The target was an ester cyclase from Mucilaginibacter.

Target sequence: MNNTNKDFIIRWFTEVWNNSNPAVMDEMLHPDVKVHGVGETFTGSHLFKDFYDDFRKVYSNLKFDIEKMISEGDEIAALVNVFGIHTATGKEVHFSGVTIAKIEDGVLTSGWNYFDFLGLSKQVGNLEPEQLRK

Starting antibody Fv, numbered sequentially along each chain (H: heavy, L: light, target residues unprefixed): VH: DVQLQESGPSLVKPSQTLSLTCSVTGDSISSHFWSWIRKFPGNRLEYMGYVAYNGKTYYNPSLKSRISITRDTSKNQYYLDLNSVTTEDTATYYCANDNRGYWGQGTLVTVSA VL: DIVLTQSPATLSVTPGNSVSLSCRASQSVGRALHWYQQKSHESPRLLIKYASELMSGIPSRFSGSGSGTDFTLSINSVETEDFGMYFCQQHESLLTTFGGGTKLEIK

Here is the predicted structure of the unmutated complex.
Amino acid sequence: MNNTNKDFIIRWFTEVWNNSNPAVMDEMLHPDVKVHGVGETFTGSHLFKDFYDDFRKVYSNLKFDIEKMISEGDEIAALVNVFGIHTATGKEVHFSGVTIAKIEDGVLTSGWNYFDFLGLSKQVGNLEPEQLRK
Amino acid sequence: DVQLQESGPSLVKPSQTLSLTCSVTGDSISSHFWSWIRKFPGNRLEYMGYVAYNGKTYYNPSLKSRISITRDTSKNQYYLDLNSVTTEDTATYYCANDNRGYWGQGTLVTVSA
Amino acid sequence: DIVLTQSPATLSVTPGNSVSLSCRASQSVGRALHWYQQKSHESPRLLIKYASELMSGIPSRFSGSGSGTDFTLSINSVETEDFGMYFCQQHESLLTTFGGGTKLEIK
């Protein structure tokens, strides 16, 4: 069901990130979803909602653009471009990365996120590295 | 349950520094974002800034030359310093984790000669 | 800065009736629009996050709707405990901002 996986990930970025609509997470995330690559690995849709709120304090005016999608079985990989404003510095940022999602019975059960945070660090100016590495 | 409580002087003279403390219980200030927000007479709310889990700060541009938000993780407290105050800084000051809906009770600070 | 314009400034209502409060943003905030209640001598109380997500412990007579620039807080069958100030807040842009408030008062 390649189109179903693609529709899922498009809806995910469109609603959750581009329309600031985390309410769809109740429908789209398994309660015990496992999330990698956004800091320490965690389990639970509740913890992802906390991450989401904090991430939006770090970056404002977020827009995610899906560049490419590859689906196989119950997994989909999406190459995304992220645009926004770094809140603390006011600087516009653009960085890219990959999200891999495992979708079982219509819900996301695992996500892997690998984004270019080093490139992002350079864009927000010559901030002290320790301010960015926490 | 997370609790936030403001403390500090209720009266400050013009040109002095307004200094407030927020004491947090029920959660660590080494997690999430911890804000200062004030309400002026006439019910206008203004976001002043935050200190984050990693010590990074954000300040409202209108205040950036006068504001400092710091923390002491060992005491689980964070602080507001607002320099060179005028009577226009008279307001009720709140500490908050506004993402999660936790607010202190607020403290009225009057700036008067 | 994103300006939030709340209307009406004051809304008088008889308990038992329903009301709607408006918040209009100067530019799109998606659904990153939150509603607070503040009664006299109390701190703000978060009612609704992200336009329509009712916070735990908030009565179901409260609801929110909208996306983009136009948002509504609805209170079905207003109770006497509901009187007070209502503020909207956006958290989409660099600087989070608040609306000027709507005072809900007894008619």

All structures and binding outcomes described here were predicted by computation, and none was measured.

## Trial 1: L:A32L

L:A32L, in CDR-L1, gave a large predicted loss against the starting design, which served as the first baseline. The alanine had only grazed S20 and R56 of the target. With leucine, the antibody could not be placed reliably on the target, so there were no new contacts to inspect. The larger side chain may have been hard to accommodate with its neighbours unchanged. The substitution was dropped.

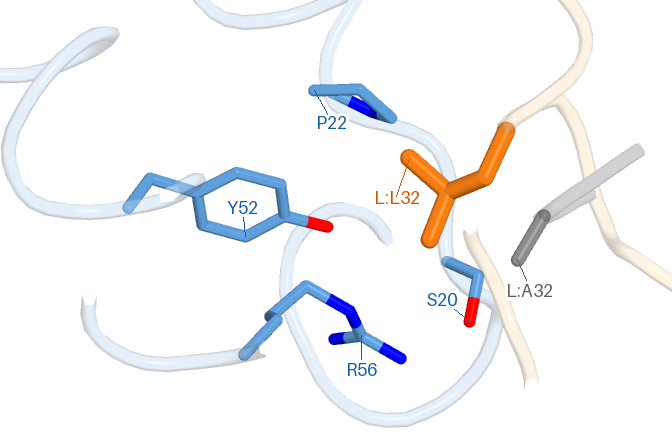
L:A32L beside target S20, P22, Y52 and R56, with the old side chain in gray, the new one in orange and target residues in blue. Only one of the repeated predictions is pictured each time, with dashes for its possible hydrogen bonds; the description keeps to bonds found in a majority of the models.

## Trial 2: L:R31S

A predicted loss followed L:R31S, one position earlier in CDR-L1. The arginine had rested against N21 and hydrogen-bonded to it, while its backbone bonded to that of N19. Serine kept the backbone bond and the packing but lost the hydrogen bond to N21. Elsewhere, L:E53 let go of A23, and H:Y58 came away from A88. In this pose the shorter side chain apparently offered nothing to replace those contacts, and the baseline was retained.

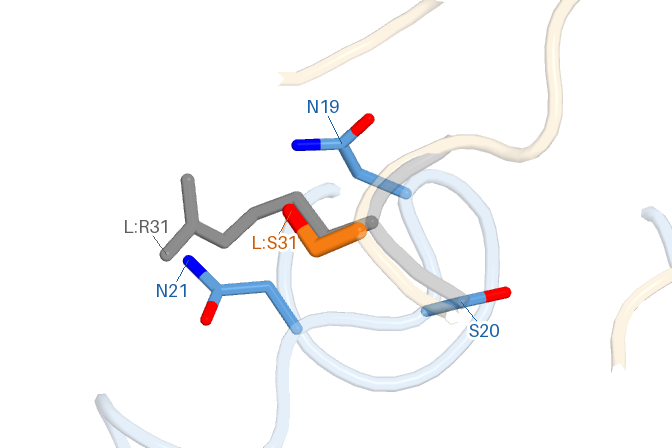
L:R31S with target N19, S20 and N21.

## Trial 3: H:N99R/L:L94I

Combining H:N99R in CDR-H3 with L:L94I in CDR-L3 produced a large predicted loss. H:N99 had hydrogen-bonded to the backbone of D53 and lain against D53 and K57 on a target helix, while L:L94 had covered T87 and G90. The variant yielded no dependable binding geometry. A long, positive arginine could plausibly crowd the helix or repel K57, although this trial alone could not separate the substitutions. Neither was carried forward.

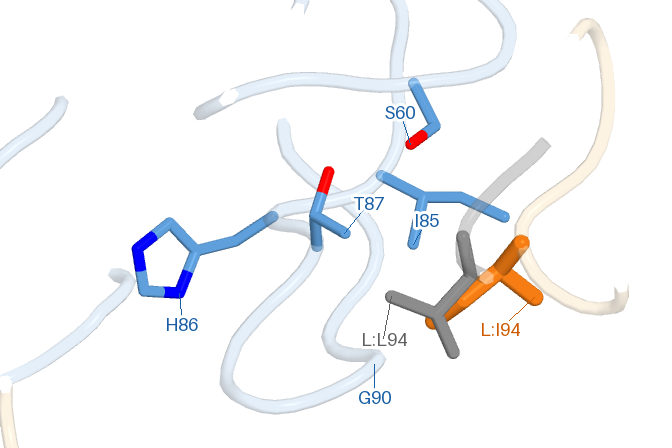
L:L94I with target S60, I85, H86, T87 and G90.

## Trial 4: H:N99A/L:E53D

For H:N99A/L:E53D, the prediction was a large loss. Alanine removed the amide from the CDR-H3 residue that had bonded to the D53 backbone. In CDR-L2, aspartate kept the charge of L:E53 but shortened a side chain that had touched A23 and bonded to its backbone. Either change could have broken a polar contact that depended on reach, but the modelled complex was too uncertain to show which. The starting design remained the baseline.

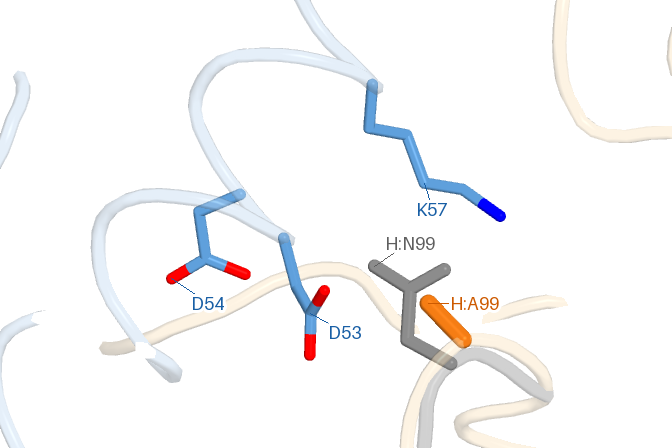
H:N99A with target D53, D54 and K57.

## Trial 5: H:H32G/L:L94I

H:H32G/L:L94I brought a predicted gain. In CDR-H1, the histidine's hydrogen bond to D54 gave way to a faint contact from glycine. In CDR-L3, isoleucine stayed against T87 but no longer reached G90. These reduced contacts did not explain the gain, and neither substitution could be credited alone. Because L:L94I was tolerated here, H:N99R became the likelier cause of the loss in trial 3. Both substitutions entered the baseline.

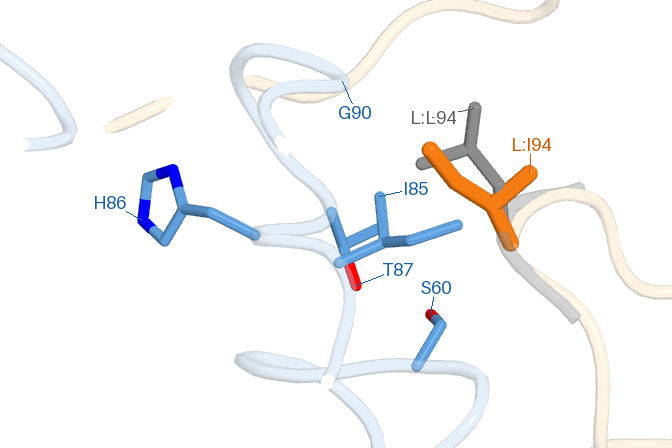
L:L94I among target S60, I85, H86, T87 and G90.

## Trial 6: H:K56D

The charge reversal H:K56D, in CDR-H2, led to a predicted gain. Lysine had only brushed N126, whereas the shorter aspartate settled against A88. L:I94 also picked up S60, while H:Y58 gave up A88 and L:E92 lost its backbone hydrogen bond with N61. The aspartate formed no salt bridge, so a closer fit to the loop around A88 seemed a better explanation than direct charge pairing. H:D56 was carried forward.

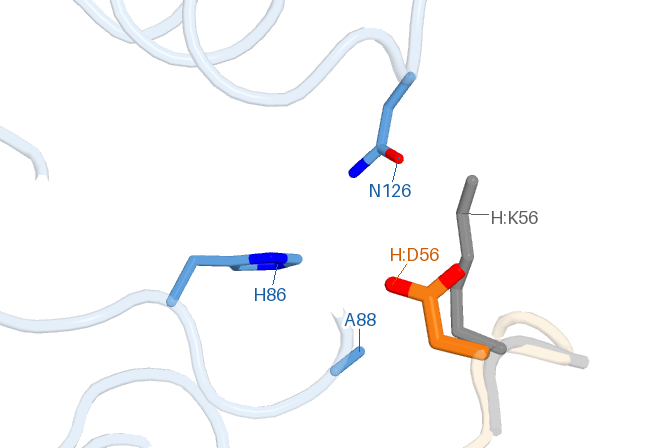
H:K56D with target H86, A88 and N126.

## Trial 7: H:D98Y

H:D98Y, in CDR-H3, caused a large predicted loss. The aspartate had formed a salt bridge with K57, a lysine also contacted by H:F33, H:Y50 and H:N99. With tyrosine, no trustworthy pose emerged. The substitution both removed a complementary charge and put a bulky ring into a closely surrounded site, so crowding may have mattered as much as the missing salt bridge, or more. The baseline kept H:D98.

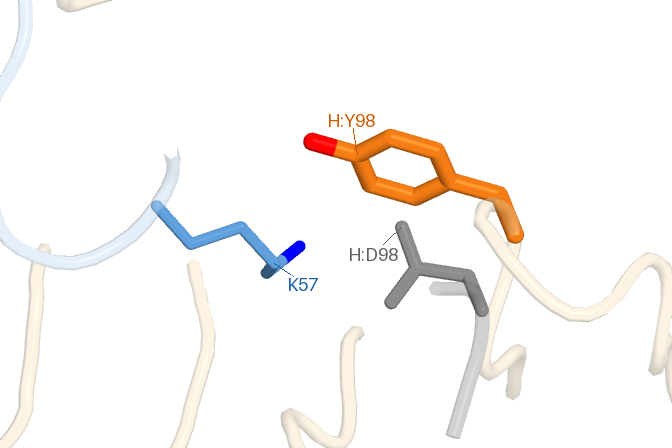
H:D98Y with target K57.

## Trial 8: H:T57I/H:D98Y

Pairing the same tyrosine with a CDR-H2 substitution, as H:T57I/H:D98Y, also ended in a large predicted loss. H:T57 had made only marginal contact with A88, and H:D98 had paired with K57. The variant's position on the target was again unresolved. Since H:D98Y alone had been enough for such a loss, the trial showed only that isoleucine did not rescue it. Both were discarded.

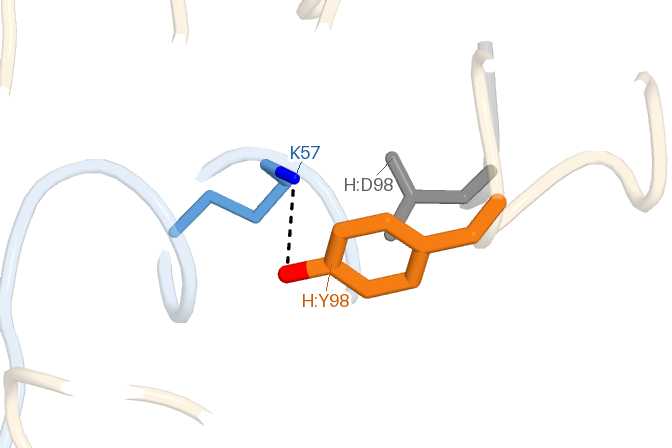
The H:D98Y substitution of this pair, beside target K57.

## Trial 9: H:D56L/L:R31N

The result for H:D56L/L:R31N was a large predicted loss. Leucine left A88 and only skimmed N126, much as lysine had. L:N31 traded the arginine's contacts at N19 and N21 for hydrogen bonds to R56 and the S20 backbone.

The antibody also shifted on the target. L:Y50 gained packing against D53 and R56, and L:I94 against A88, but H:Y50 lost its bond to the K57 backbone, and both H:Y50 and H:Y58 parted from T87. The new light-chain contacts apparently did not make up for the heavy-chain ones, though neither substitution could be singled out. The baseline stood.

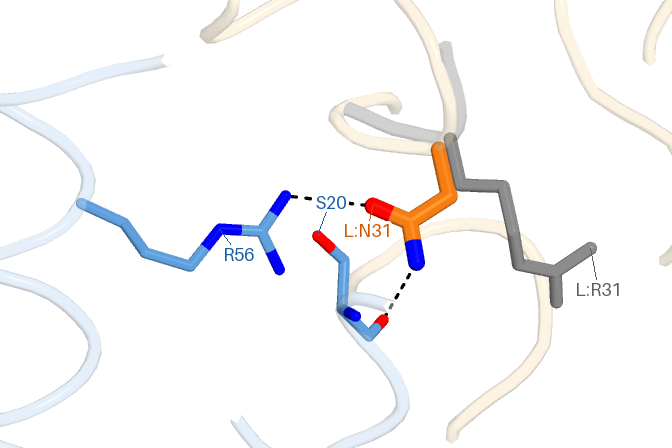
L:R31N with target S20 and R56, the old binder laid onto the new pose.

## Trial 10: H:N99S/H:R100L/L:R31N

H:N99S/H:R100L/L:R31N came out as a large predicted loss. In the baseline, H:N99 had hydrogen-bonded to D54 as well as the D53 backbone, H:R100 had formed salt bridges with D50 and D54, and L:R31 had held N19 and N21. No credible complex was obtained for the variant. Leucine could not pair with the acidic face of the helix and serine had less reach than asparagine, so either might have contributed, as might L:R31N. None was kept.

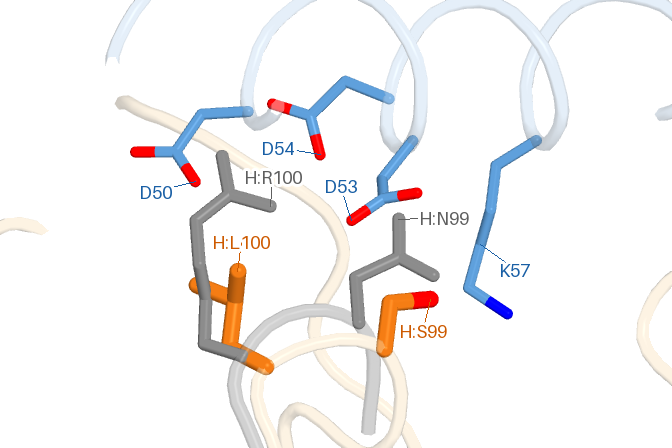
H:N99S/H:R100L with target D50, D53, D54 and K57, the variant laid onto the earlier design's pose.

## Trial 11: H:F33Y/L:I94R

With H:F33Y/L:I94R, a large loss was predicted. H:F33, in CDR-H1, had lain across D54, K57 and V58, and L:I94 had sat against S60 and T87. The variant could not be positioned with any certainty. An added hydroxyl might have lacked room or a partner, and arginine might have been too long or too positive for a site near K57, but the two effects were not separable. The baseline was unchanged.

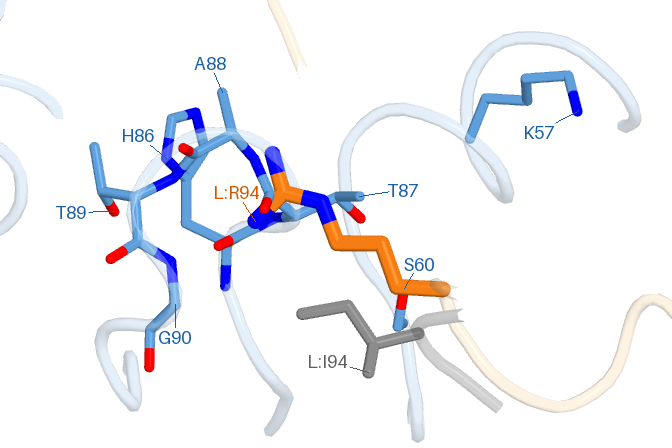
L:I94R with target K57, S60 and H86 through G90, the variant laid onto the earlier design's pose.

## Trial 12: L:H91N

L:H91N, in CDR-L3, yielded a predicted gain. The histidine had hydrogen-bonded to R56 through its backbone. Asparagine preserved that bond and also engaged R56 through its side chain. A compact amide is well suited to accepting a hydrogen bond from arginine, which probably accounted for the improvement. L:N91 joined the baseline.

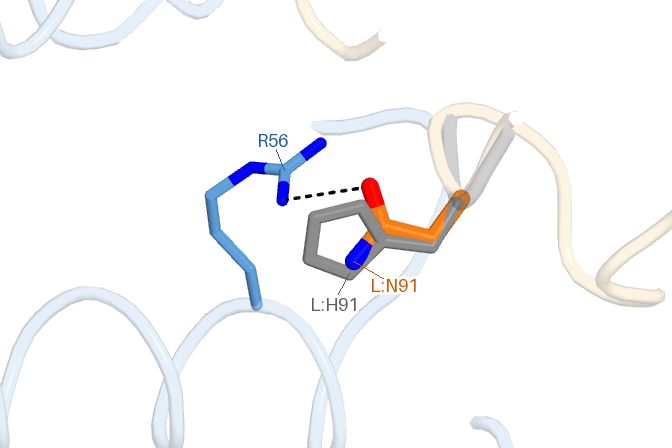
L:H91N with target R56.

## Trial 13: H:Y50P

The CDR-H2 substitution H:Y50P registered a predicted loss. Tyrosine had hydrogen-bonded to the K57 backbone and leaned on K57 and T87. Proline made no lasting contact with the target, and L:I94 also slipped off S60. Lacking both the ring's reach and its hydroxyl, proline presumably could not span the gap. The tyrosine was retained.

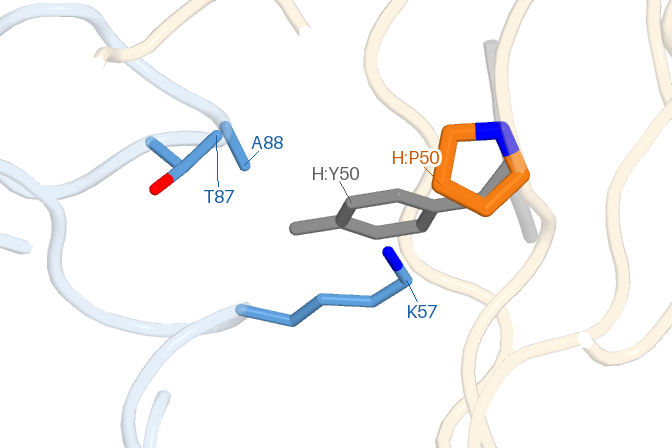
H:Y50P with target K57, T87 and A88.

## Trial 14: H:N99K

On its own, H:N99K resulted in a large predicted loss. The asparagine's hydrogen bonds to D53 and D54, and its packing against D53 and K57, were replaced by glancing contacts with D50 and D54. Neighbouring H:R100 lost its packing and salt bridge with D50, and H:D56 left A88. Extra positive charge thus did not help, despite the acidic surface. Together with the trials containing arginine, alanine and serine here, this suggested that the site depended on asparagine's size and bonding geometry. H:N99 stayed.

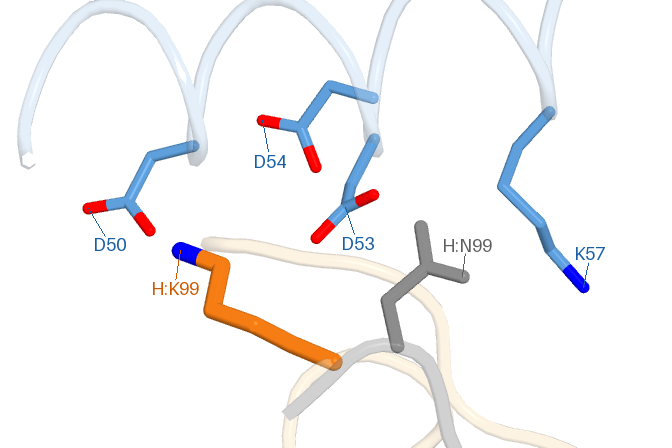
H:N99K with target D50, D53, D54 and K57.

## Trial 15: L:R31S/L:A32L/L:I94T

L:R31S/L:A32L/L:I94T delivered a predicted gain and became the baseline. L:S31 kept the packing and hydrogen bond at N21, moved its backbone pairing from N19 to S20, and bonded to the A23 backbone. L:L32 nestled against S20, P22 and R56, where alanine had hardly made contact. L:T94 exchanged packing at S60 and T87 for a hydrogen bond to S60.

The pose moved as well. L:Y50 left Y52 and met target K49, L:E53 formed a salt bridge with that same lysine, and L:E92 closed against S20. H:Y50 lost T87, and H:D98 lost its salt bridge with K57, which was therefore dispensable in this pose. L:R31S and L:A32L had each been a predicted loss alone. Serine may have allowed the loop to sit where leucine fitted, but a contribution from L:I94T could not be excluded.

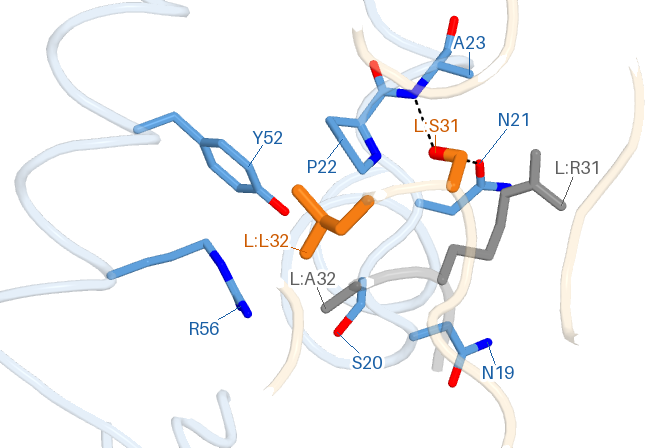
L:R31S/L:A32L with target N19 through A23, Y52 and R56.

## Final design

The best design was that of trial 15, with a confidently modelled interface and a large predicted gain over the start. Relative to the starting sequence, it carried H:H32G/H:K56D/L:R31S/L:A32L/L:H91N/L:L94T.

Final sequence: VH: DVQLQESGPSLVKPSQTLSLTCSVTGDSISSGFWSWIRKFPGNRLEYMGYVAYNGDTYYNPSLKSRISITRDTSKNQYYLDLNSVTTEDTATYYCANDNRGYWGQGTLVTVSA VL: DIVLTQSPATLSVTPGNSVSLSCRASQSVGSLLHWYQQKSHESPRLLIKYASELMSGIPSRFSGSGSGTDFTLSINSVETEDFGMYFCQQNESTLTTFGGGTKLEIK

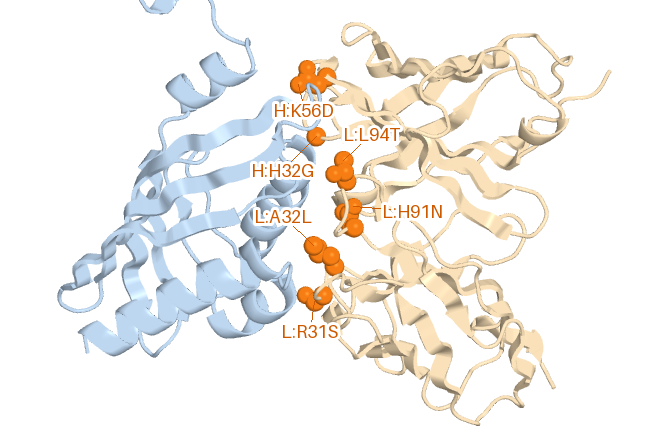
The whole final complex, with the target in pale blue, the binder in pale orange and side chains that differ from the start as orange spheres.

## What the predictions favoured

Along the target helix from K49 to V58, the predictions favoured matched polar groups flanked by aromatic rings. Asparagine at H:99 bonded to D53 and D54, arginine at H:100 paired with D50 and D54, the framework lysine L:K49 paired with D53, and L:E53 paired with target K49, although it also lay near the like-charged D26. H:F33, H:Y50 and L:Y50 supplied the packing. Among these, single substitutions directly supported only H:N99 and H:Y50.

Around S20, P22 and R56, the preferred arrangement was a small polar residue at L:31 beside leucine at L:32, introduced together with threonine at L:94 facing S60. L:E92 held S20 and R56. Asparagine was preferred to histidine at L:91, though its bond to R56 was not among the final contacts. At T87 and A88, the best design used the ring of H:Y58 and a short aspartate at H:56, while glycine was acceptable at H:32.

The predictions argued against replacing H:N99, placing a bulky ring at H:98, removing the tyrosine at H:50, or making either CDR-L1 substitution alone. Leucine at H:56 or H:100, tyrosine at H:33, asparagine at L:31, aspartate at L:53 and arginine at L:94 appeared only in losing combinations, so the case against each was weaker. Overall, this target favoured side chains of the right reach over added charge, and neighbouring positions were best judged together.